The starting design is a 75-residue minibinder with two helices, and it has no reliably predicted position on its target, region 4 of sigma-70 from Anaerorhabdus furcosa. All structures here are models, and every reported effect on binding comes from computation rather than experiment.

Target sequence: MDIKDIDLLLKSFKWHVKSYYSCSSKLLEINDLLQGGAKSPRFKDRNEAKYQKGTVIYTNNIPELLDEEEKTNKELKFHKFAIDKVHTLILNITFDDLKLIEKYYWYGMTHQKIADQMCLDVSVITKKINKIISNLHSCAMKIRL

Starting binder sequence: QRISFDEIVRLFARFIEAFREKIKEIKKRFESSSDDDKDERKKKIIKKVYYLFRLAMRFAIEEFIKEEKDESDKD

Mutations are always in the binder, and target residues are identified as such.

## Step 1: Leu11 and Tyr51

With valine in place of Leu11 and glutamate in place of Tyr51, predicted binding strength is about level with the starting design. Neither design settles into a dependable pose, so there are no contacts to compare. The starting design is kept.

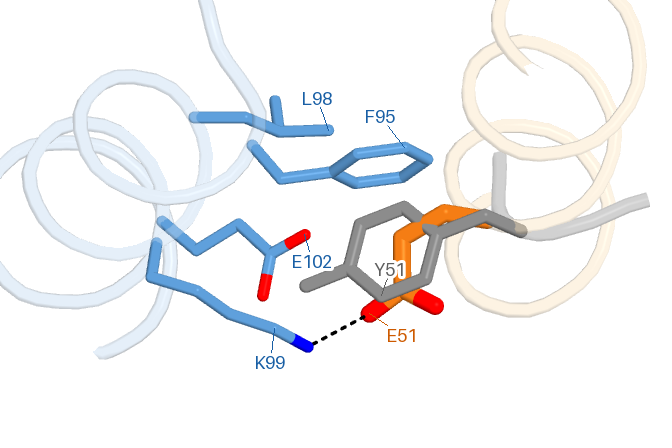
Glutamate in place of Tyr51 near target Phe95, Leu98 and Glu102, with the old side chain gray, the new one orange and target residues blue. The close-ups each come from a single predicted structure, whose polar contacts are dashed; the discussion ignores those that don't recur across predictions.

## Step 2: Glu7 and Leu52

Phenylalanine in place of Glu7, together with alanine in place of Leu52, is predicted to lose to the starting design on binding. The placement remains uncertain, so contacts cannot explain the loss. Both mutations are dropped.

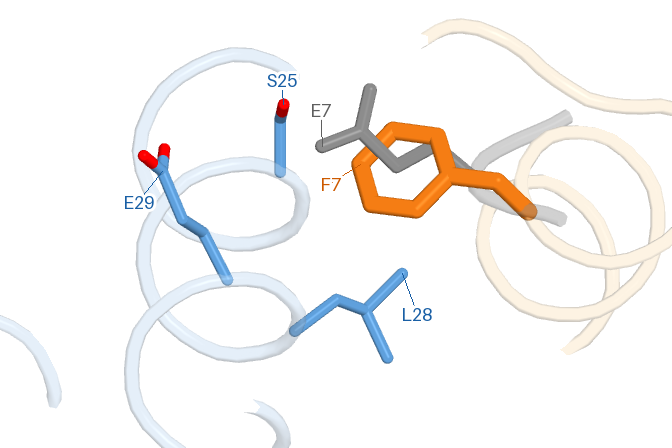
Phenylalanine in place of Glu7 near target Ser25, Leu28 and Glu29, with the old binder laid onto the new pose.

## Step 3: Glu67

Glutamine in place of Glu67 improves predicted affinity over the starting design. The binder now takes a defined position, in which Gln67, on helix 2, hydrogen bonds to target Ser22. Glutamine keeps the length of glutamate but has no charge and can donate as well as accept hydrogen bonds, which may suit this site better. This variant becomes the best design so far.

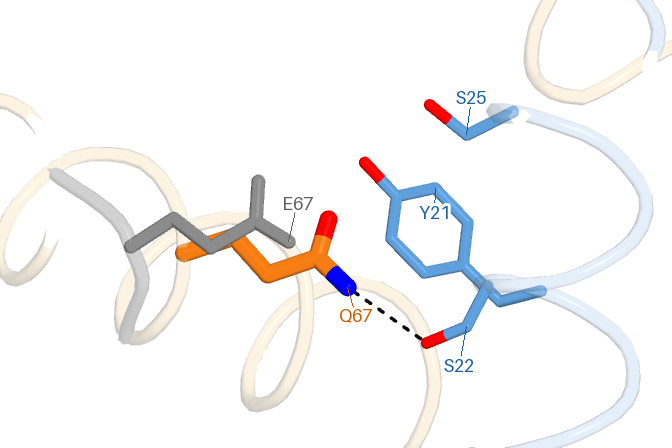
Glutamine in place of Glu67 near target Tyr21, Ser22 and Ser25, with the old binder laid onto the new pose.

## Step 4: Arg14

Lysine in place of Arg14 brings a predicted loss of affinity against the best design so far. Arg14, on helix 1, lies against target Tyr20 and Ser24, whereas the lysine variant cannot be placed with confidence. Since both residues are positive, arginine's broad, flat guanidinium group probably offers something that charge alone does not. Arg14 stays.

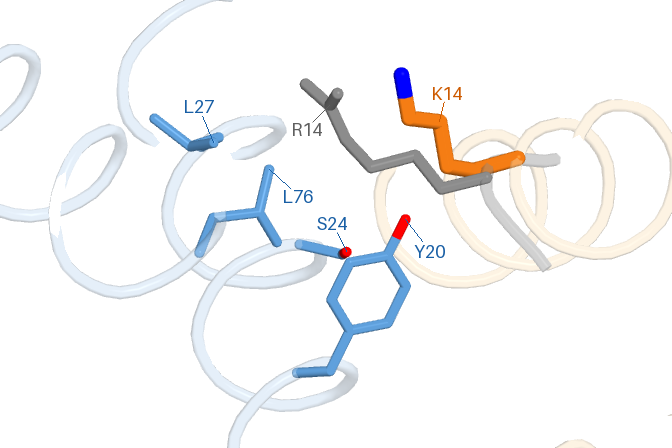
Lysine in place of Arg14 near target Tyr20 and Ser24, with the variant laid onto the earlier pose.

## Step 5: Arg10 and Lys48

With leucine in place of Arg10 and glutamate in place of Lys48, the modelled association deteriorates sharply. Arg10 rests on target Leu28 and forms a salt bridge with target Asp32. Lys48, on helix 2, contacts target Leu91 and Phe95 and hydrogen bonds to the target backbone at Leu91 and Ile93. Leucine cannot form the salt bridge, and glutamate cannot donate to backbone carbonyls, so either could explain why the variant has no clear pose. Neither is kept.

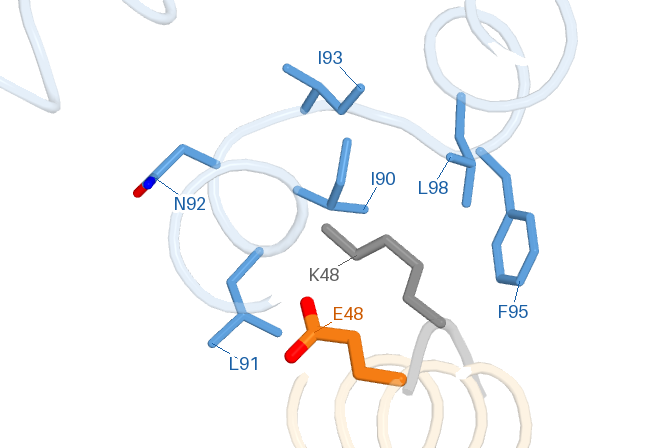
Glutamate in place of Lys48 near target Leu91, Ile93 and Phe95, with the variant laid onto the earlier pose.

## Step 6: Lys22 and Leu52

With tyrosine in place of Lys22 and lysine in place of Leu52, computed binding strength falls far below that of the best design so far. Lys22 only grazes target His87 and Thr88, while Leu52 nestles against target His87, Ile90 and Trp106. The variant has no stable placement. Burying a charge in the largely nonpolar site of Leu52 is a plausible cause, although the tyrosine may contribute. The pair is discarded.

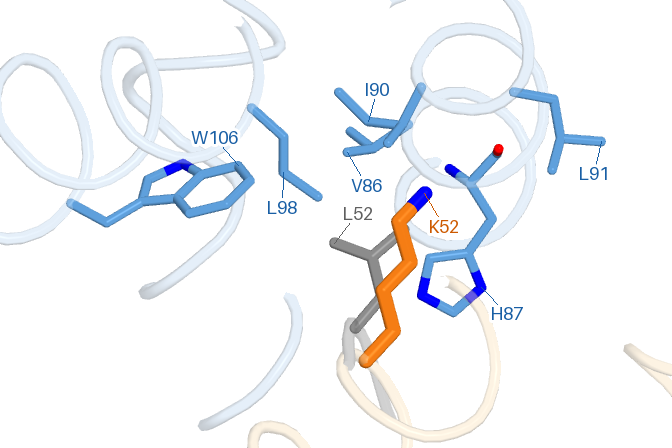
Lysine in place of Leu52 near target His87, Ile90 and Trp106, with the variant laid onto the earlier pose.

## Step 7: Ala18 and Lys47

Isoleucine in place of Ala18, combined with arginine in place of Lys47, is predicted to beat the best design so far on binding. Ala18 makes no consistent contact, but the larger Ile18 reaches from helix 1 to target Tyr20, Lys80 and Ile83. Arg47 leans on target Phe95, as the lysine did.

Elsewhere, Glu21 gains a salt bridge with target Lys80, Lys22 settles against target His87 and Leu52 reaches target Phe13, while Leu11 leaves target Leu28. Filling space at position 18 may help seat the binder, but neither mutation is tested alone. Both are carried forward.

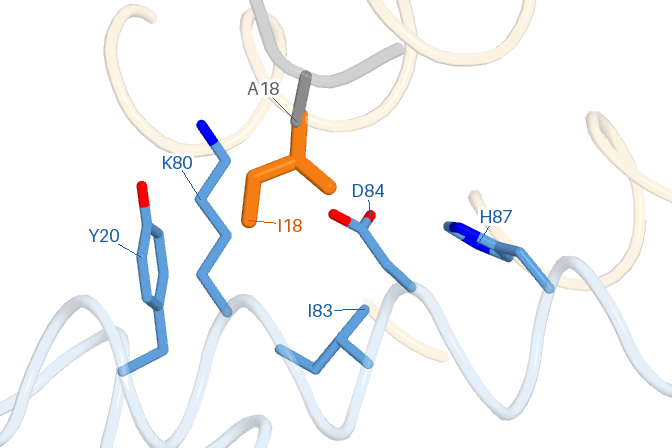
Isoleucine in place of Ala18 near target Tyr20, Lys80 and Ile83.

## Step 8: Ile45 and Lys48

Lysine in place of Ile45 and leucine in place of Lys48 improve predicted affinity greatly over the best design so far. Lys48 has been touching target Phe95 and hydrogen bonding to the target backbone at Ile90 and Ile93. Leu48 gives up those bonds and sits among target Ile90, Leu91, Phe95 and Leu98. Lys45 keeps the isoleucine's contact with target Leu91 and adds a hydrogen bond to its backbone. Arg14 also gains a hydrogen bond to target Ser24.

The exchange appears to match a hydrophobic side chain to a hydrophobic patch while keeping a donor nearby for the backbone. The gain belongs to the pair, and both are carried forward.

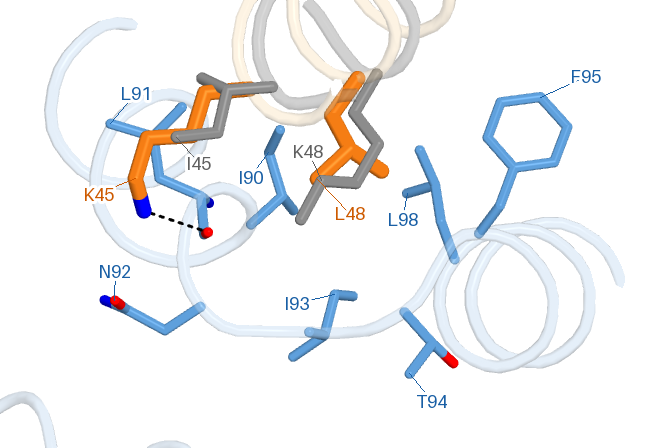
Leucine in place of Lys48 and lysine in place of Ile45 near target Ile90, Leu91, Phe95 and Leu98.

## Step 9: Tyr51

Histidine in place of Tyr51 makes little predicted difference to affinity. Both rings lie on target Phe95 and Leu98 and hydrogen bond to target Glu102, although histidine no longer packs against that glutamate. Either polar aromatic ring seems able to serve here. The best design so far keeps Tyr51.

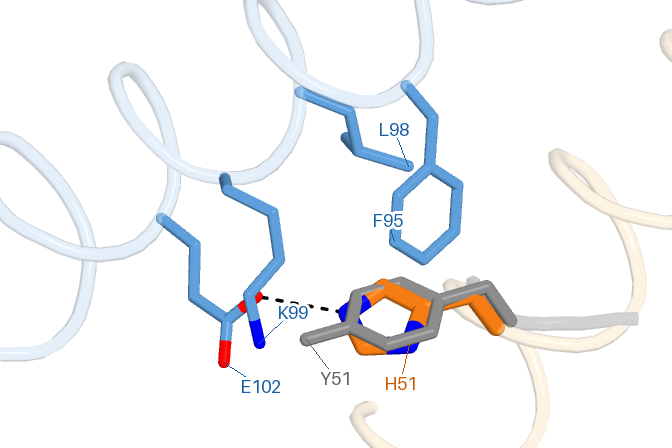
Histidine in place of Tyr51 near target Phe95, Leu98 and Glu102.

## Step 10: Arg14

With glutamine in place of Arg14, the modelled association weakens. Arg14 now extends across target Tyr20, Leu27 and Leu76 and hydrogen bonds to target Ser24, including its backbone. The shorter glutamine contacts target Tyr21 and Ser24, bonds to target Ser25, and uses its own backbone to bond to target Tyr20.

Arg10 loses its salt bridge with target Asp32, and Leu11 and Phe12 lose contact with target Ser25 and Tyr21, respectively. The new bonds apparently do not make up for arginine's reach and fit, and Arg14 is retained.

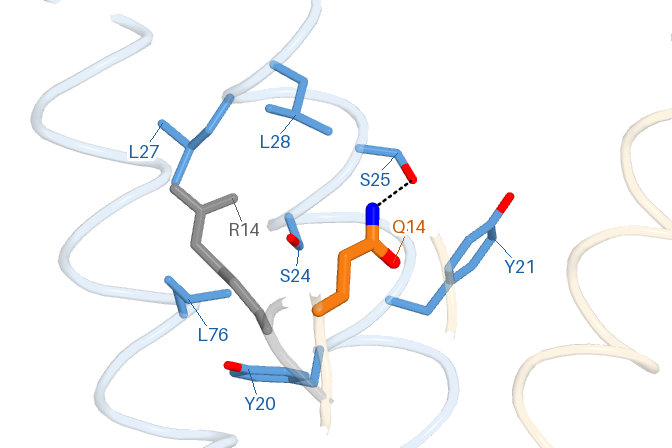
Glutamine in place of Arg14 near target Tyr20, Ser24, Ser25 and Leu27.

## Step 11: Ile8 and Ile26

With tyrosine in place of Ile8 and alanine in place of Ile26, predicted binding strength is much lower than for the best design so far. Position 8 makes no lasting target contact with either side chain, and position 26 loses only a glancing touch on target Leu91. These local changes explain little.

Ile18 gains target His87, but Arg10, Leu11 and Phe12 lose the same contacts as in step 10, suggesting that helix 1 is seated differently. Both isoleucines stay.

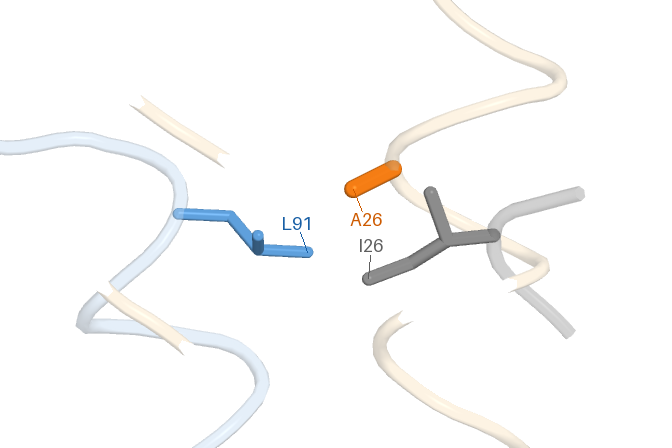
Alanine in place of Ile26 near target Leu91.

## Step 12: Lys22

Asparagine in place of Lys22 is predicted to tie with the best design so far. Asn22 stays against target His87 but lacks the lysine's hydrogen bond to target Thr88, and Glu21 comes close to the like-charged target Asp84. The bond to the threonine therefore seems dispensable. With no clear gain, Lys22 remains.

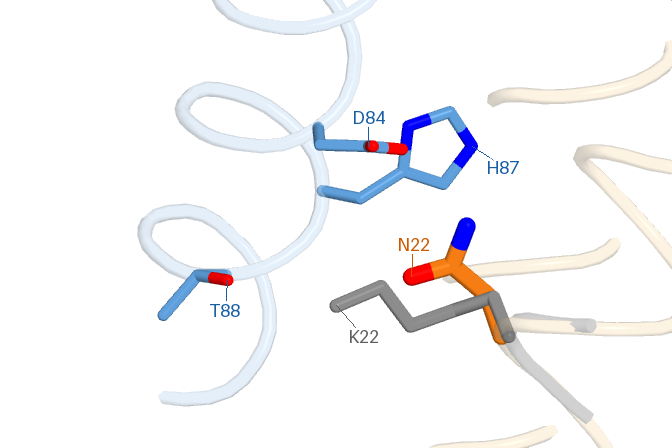
Asparagine in place of Lys22 near target Asp84, His87 and Thr88.

## Step 13: Leu55

Valine in place of Leu55 roughly retains the predicted affinity. Leu55, on helix 2, touches target Glu102 and Trp106, while the smaller valine touches only the tryptophan. Nonpolar contact with that ring may be the main contribution of this position. The mutation is not adopted.

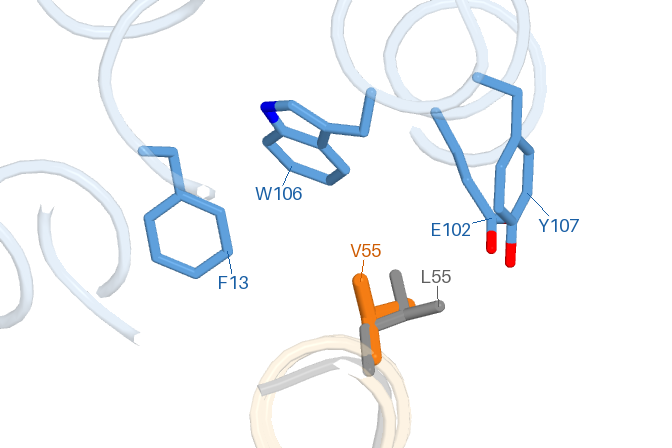
Valine in place of Leu55 near target Glu102 and Trp106.

## Step 14: Leu55 and Glu71

Tyrosine in place of Leu55, with aspartate in place of Glu71, brings a large predicted loss of affinity. Tyr55 contacts and hydrogen bonds to target Glu102 but leaves target Trp106, which leucine and valine both touch. Asp71 loses a marginal contact with target Gln52. Arg14 and Lys22 also lose their hydrogen bonds to target Ser24 and Thr88, respectively. The bulky tyrosine may unsettle the interface, though its effect is not isolated. Neither mutation is kept.

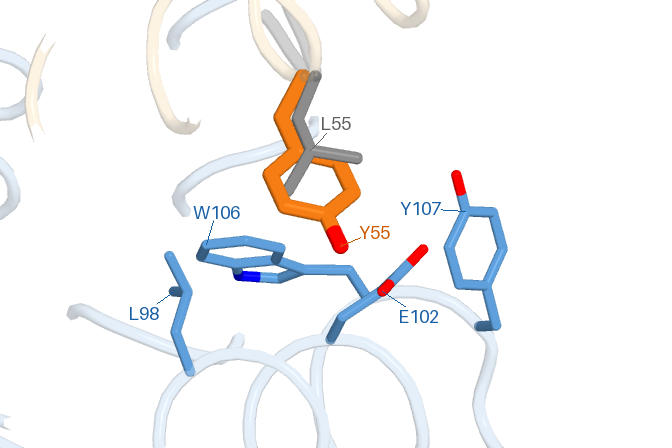
Tyrosine in place of Leu55 near target Glu102 and Trp106.

## Step 15: Ile26 and Glu63

With threonine in place of both Ile26 and Glu63, the modelled association deteriorates markedly. Thr26 loses the faint contact with target Leu91. Glu63, on helix 2, lies along target Lys18 and Tyr21, but Thr63 only brushes the lysine.

Gln67 loses its bond to target Ser22, and Arg14 loses target Leu76 and its bond to the backbone of target Ser24. Threonine may be too short at position 63, but Ile26 is also replaced in the large loss of step 11, so either mutation could matter. Both are dropped.

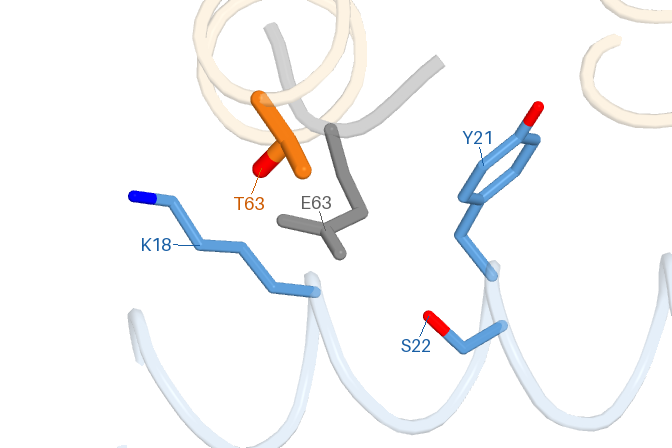
Threonine in place of Glu63 near target Lys18, Tyr21 and Ser22.

## Step 16: Arg14 and Phe53

With glutamate in place of Arg14 and leucine in place of Phe53, computed binding strength is lower than for the best design so far. Glu14 only skims target Tyr20 and Ser24, without arginine's hydrogen bonds, and Leu53 loses a slight touch on target His87.

Glu7, Leu11 and Phe19 gain contacts with target Leu28, Ser24 and His87, respectively, but Arg10 loses its salt bridge and Phe15 leaves target Tyr21. The result fits the preference for arginine at position 14, although Leu53 may share responsibility. The pair is not retained.

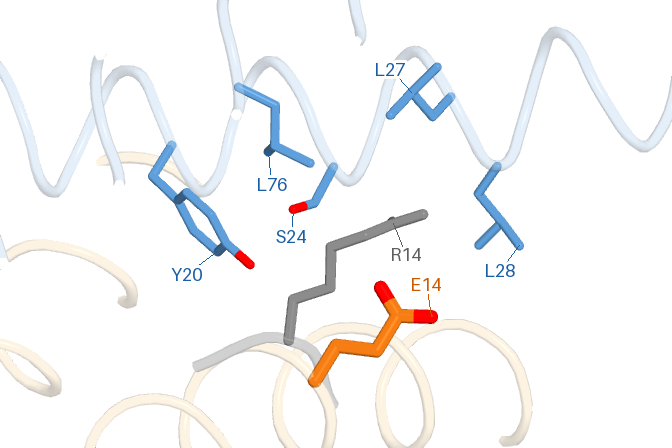
Glutamate in place of Arg14 near target Tyr20, Ser24, Leu27 and Leu76.

## Step 17: Arg58

Phenylalanine in place of Arg58 is predicted to lose heavily to the best design so far. Arg58, on helix 2, hydrogen bonds to target Tyr107, which a phenyl ring cannot do, and the variant no longer docks with confidence. A long, polar side chain seems important here, whether for that bond or for its charge. Arg58 stays.

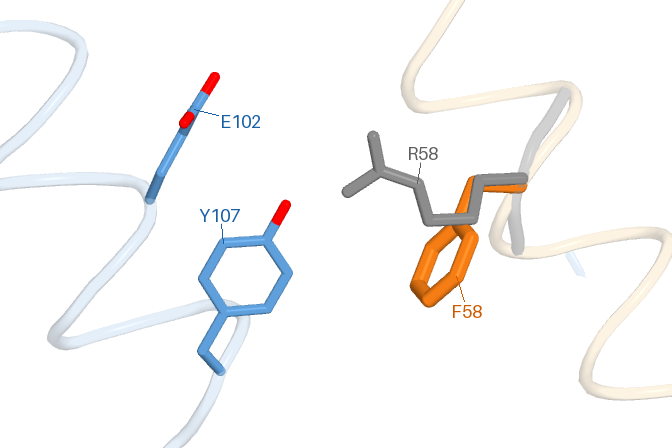
Phenylalanine in place of Arg58 near target Glu102 and Tyr107.

## The final design

The best design overall comes from step 8 and carries Ile18, Lys45, Arg47, Leu48 and Gln67. Its interface is modelled with confidence, and it is predicted to bind far better than the starting design.

Final binder sequence: QRISFDEIVRLFARFIEIFREKIKEIKKRFESSSDDDKDERKKKKIRLVYYLFRLAMRFAIEEFIKQEKDESDKD

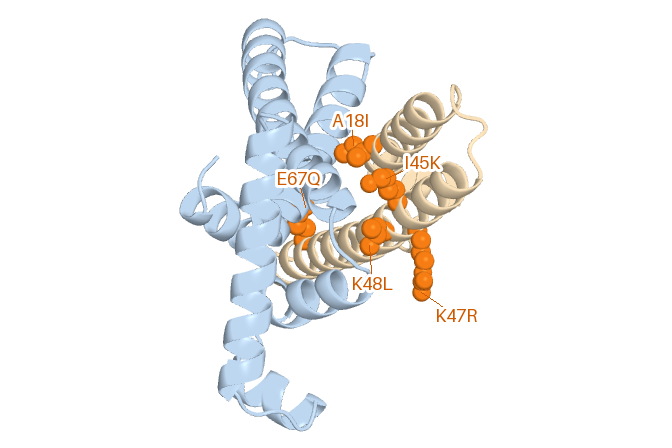
The final complex, with the target pale blue, the binder pale orange and side chains that differ from the start as orange spheres.

## What the target wants

On helix 2, the predictions favor a hydrophobic core. Leu48 covers target Ile90, Leu91, Phe95 and Leu98, with Lys45 bonding to the backbone alongside. Leu52 and Phe59 meet target Phe13 and Trp106, and leucine or valine at position 55 also rests on the tryptophan. Around this core, the models favor tyrosine or histidine at position 51 for target Glu102, arginine at 58 for target Tyr107, and glutamine over glutamate at 67 for target Ser22. Glu62, which is never varied, forms salt bridges with target Lys14 and Lys18.

On helix 1, the predictions favor arginine at position 14, spanning target Tyr20, Ser24, Leu27 and Leu76. Phe15 and Ile18 add nonpolar contact around target Tyr20, while Arg10 and Glu21 pair with target Asp32 and Lys80, respectively. Position 22 accepts lysine or asparagine.

The predictions argue most directly against lysine or glutamine at position 14 and phenylalanine at 58. Paired mutations also suggest, less certainly, avoiding leucine at 10, glutamate at 14 or 48, lysine at 52, tyrosine at 55, and smaller side chains at 26 and 63.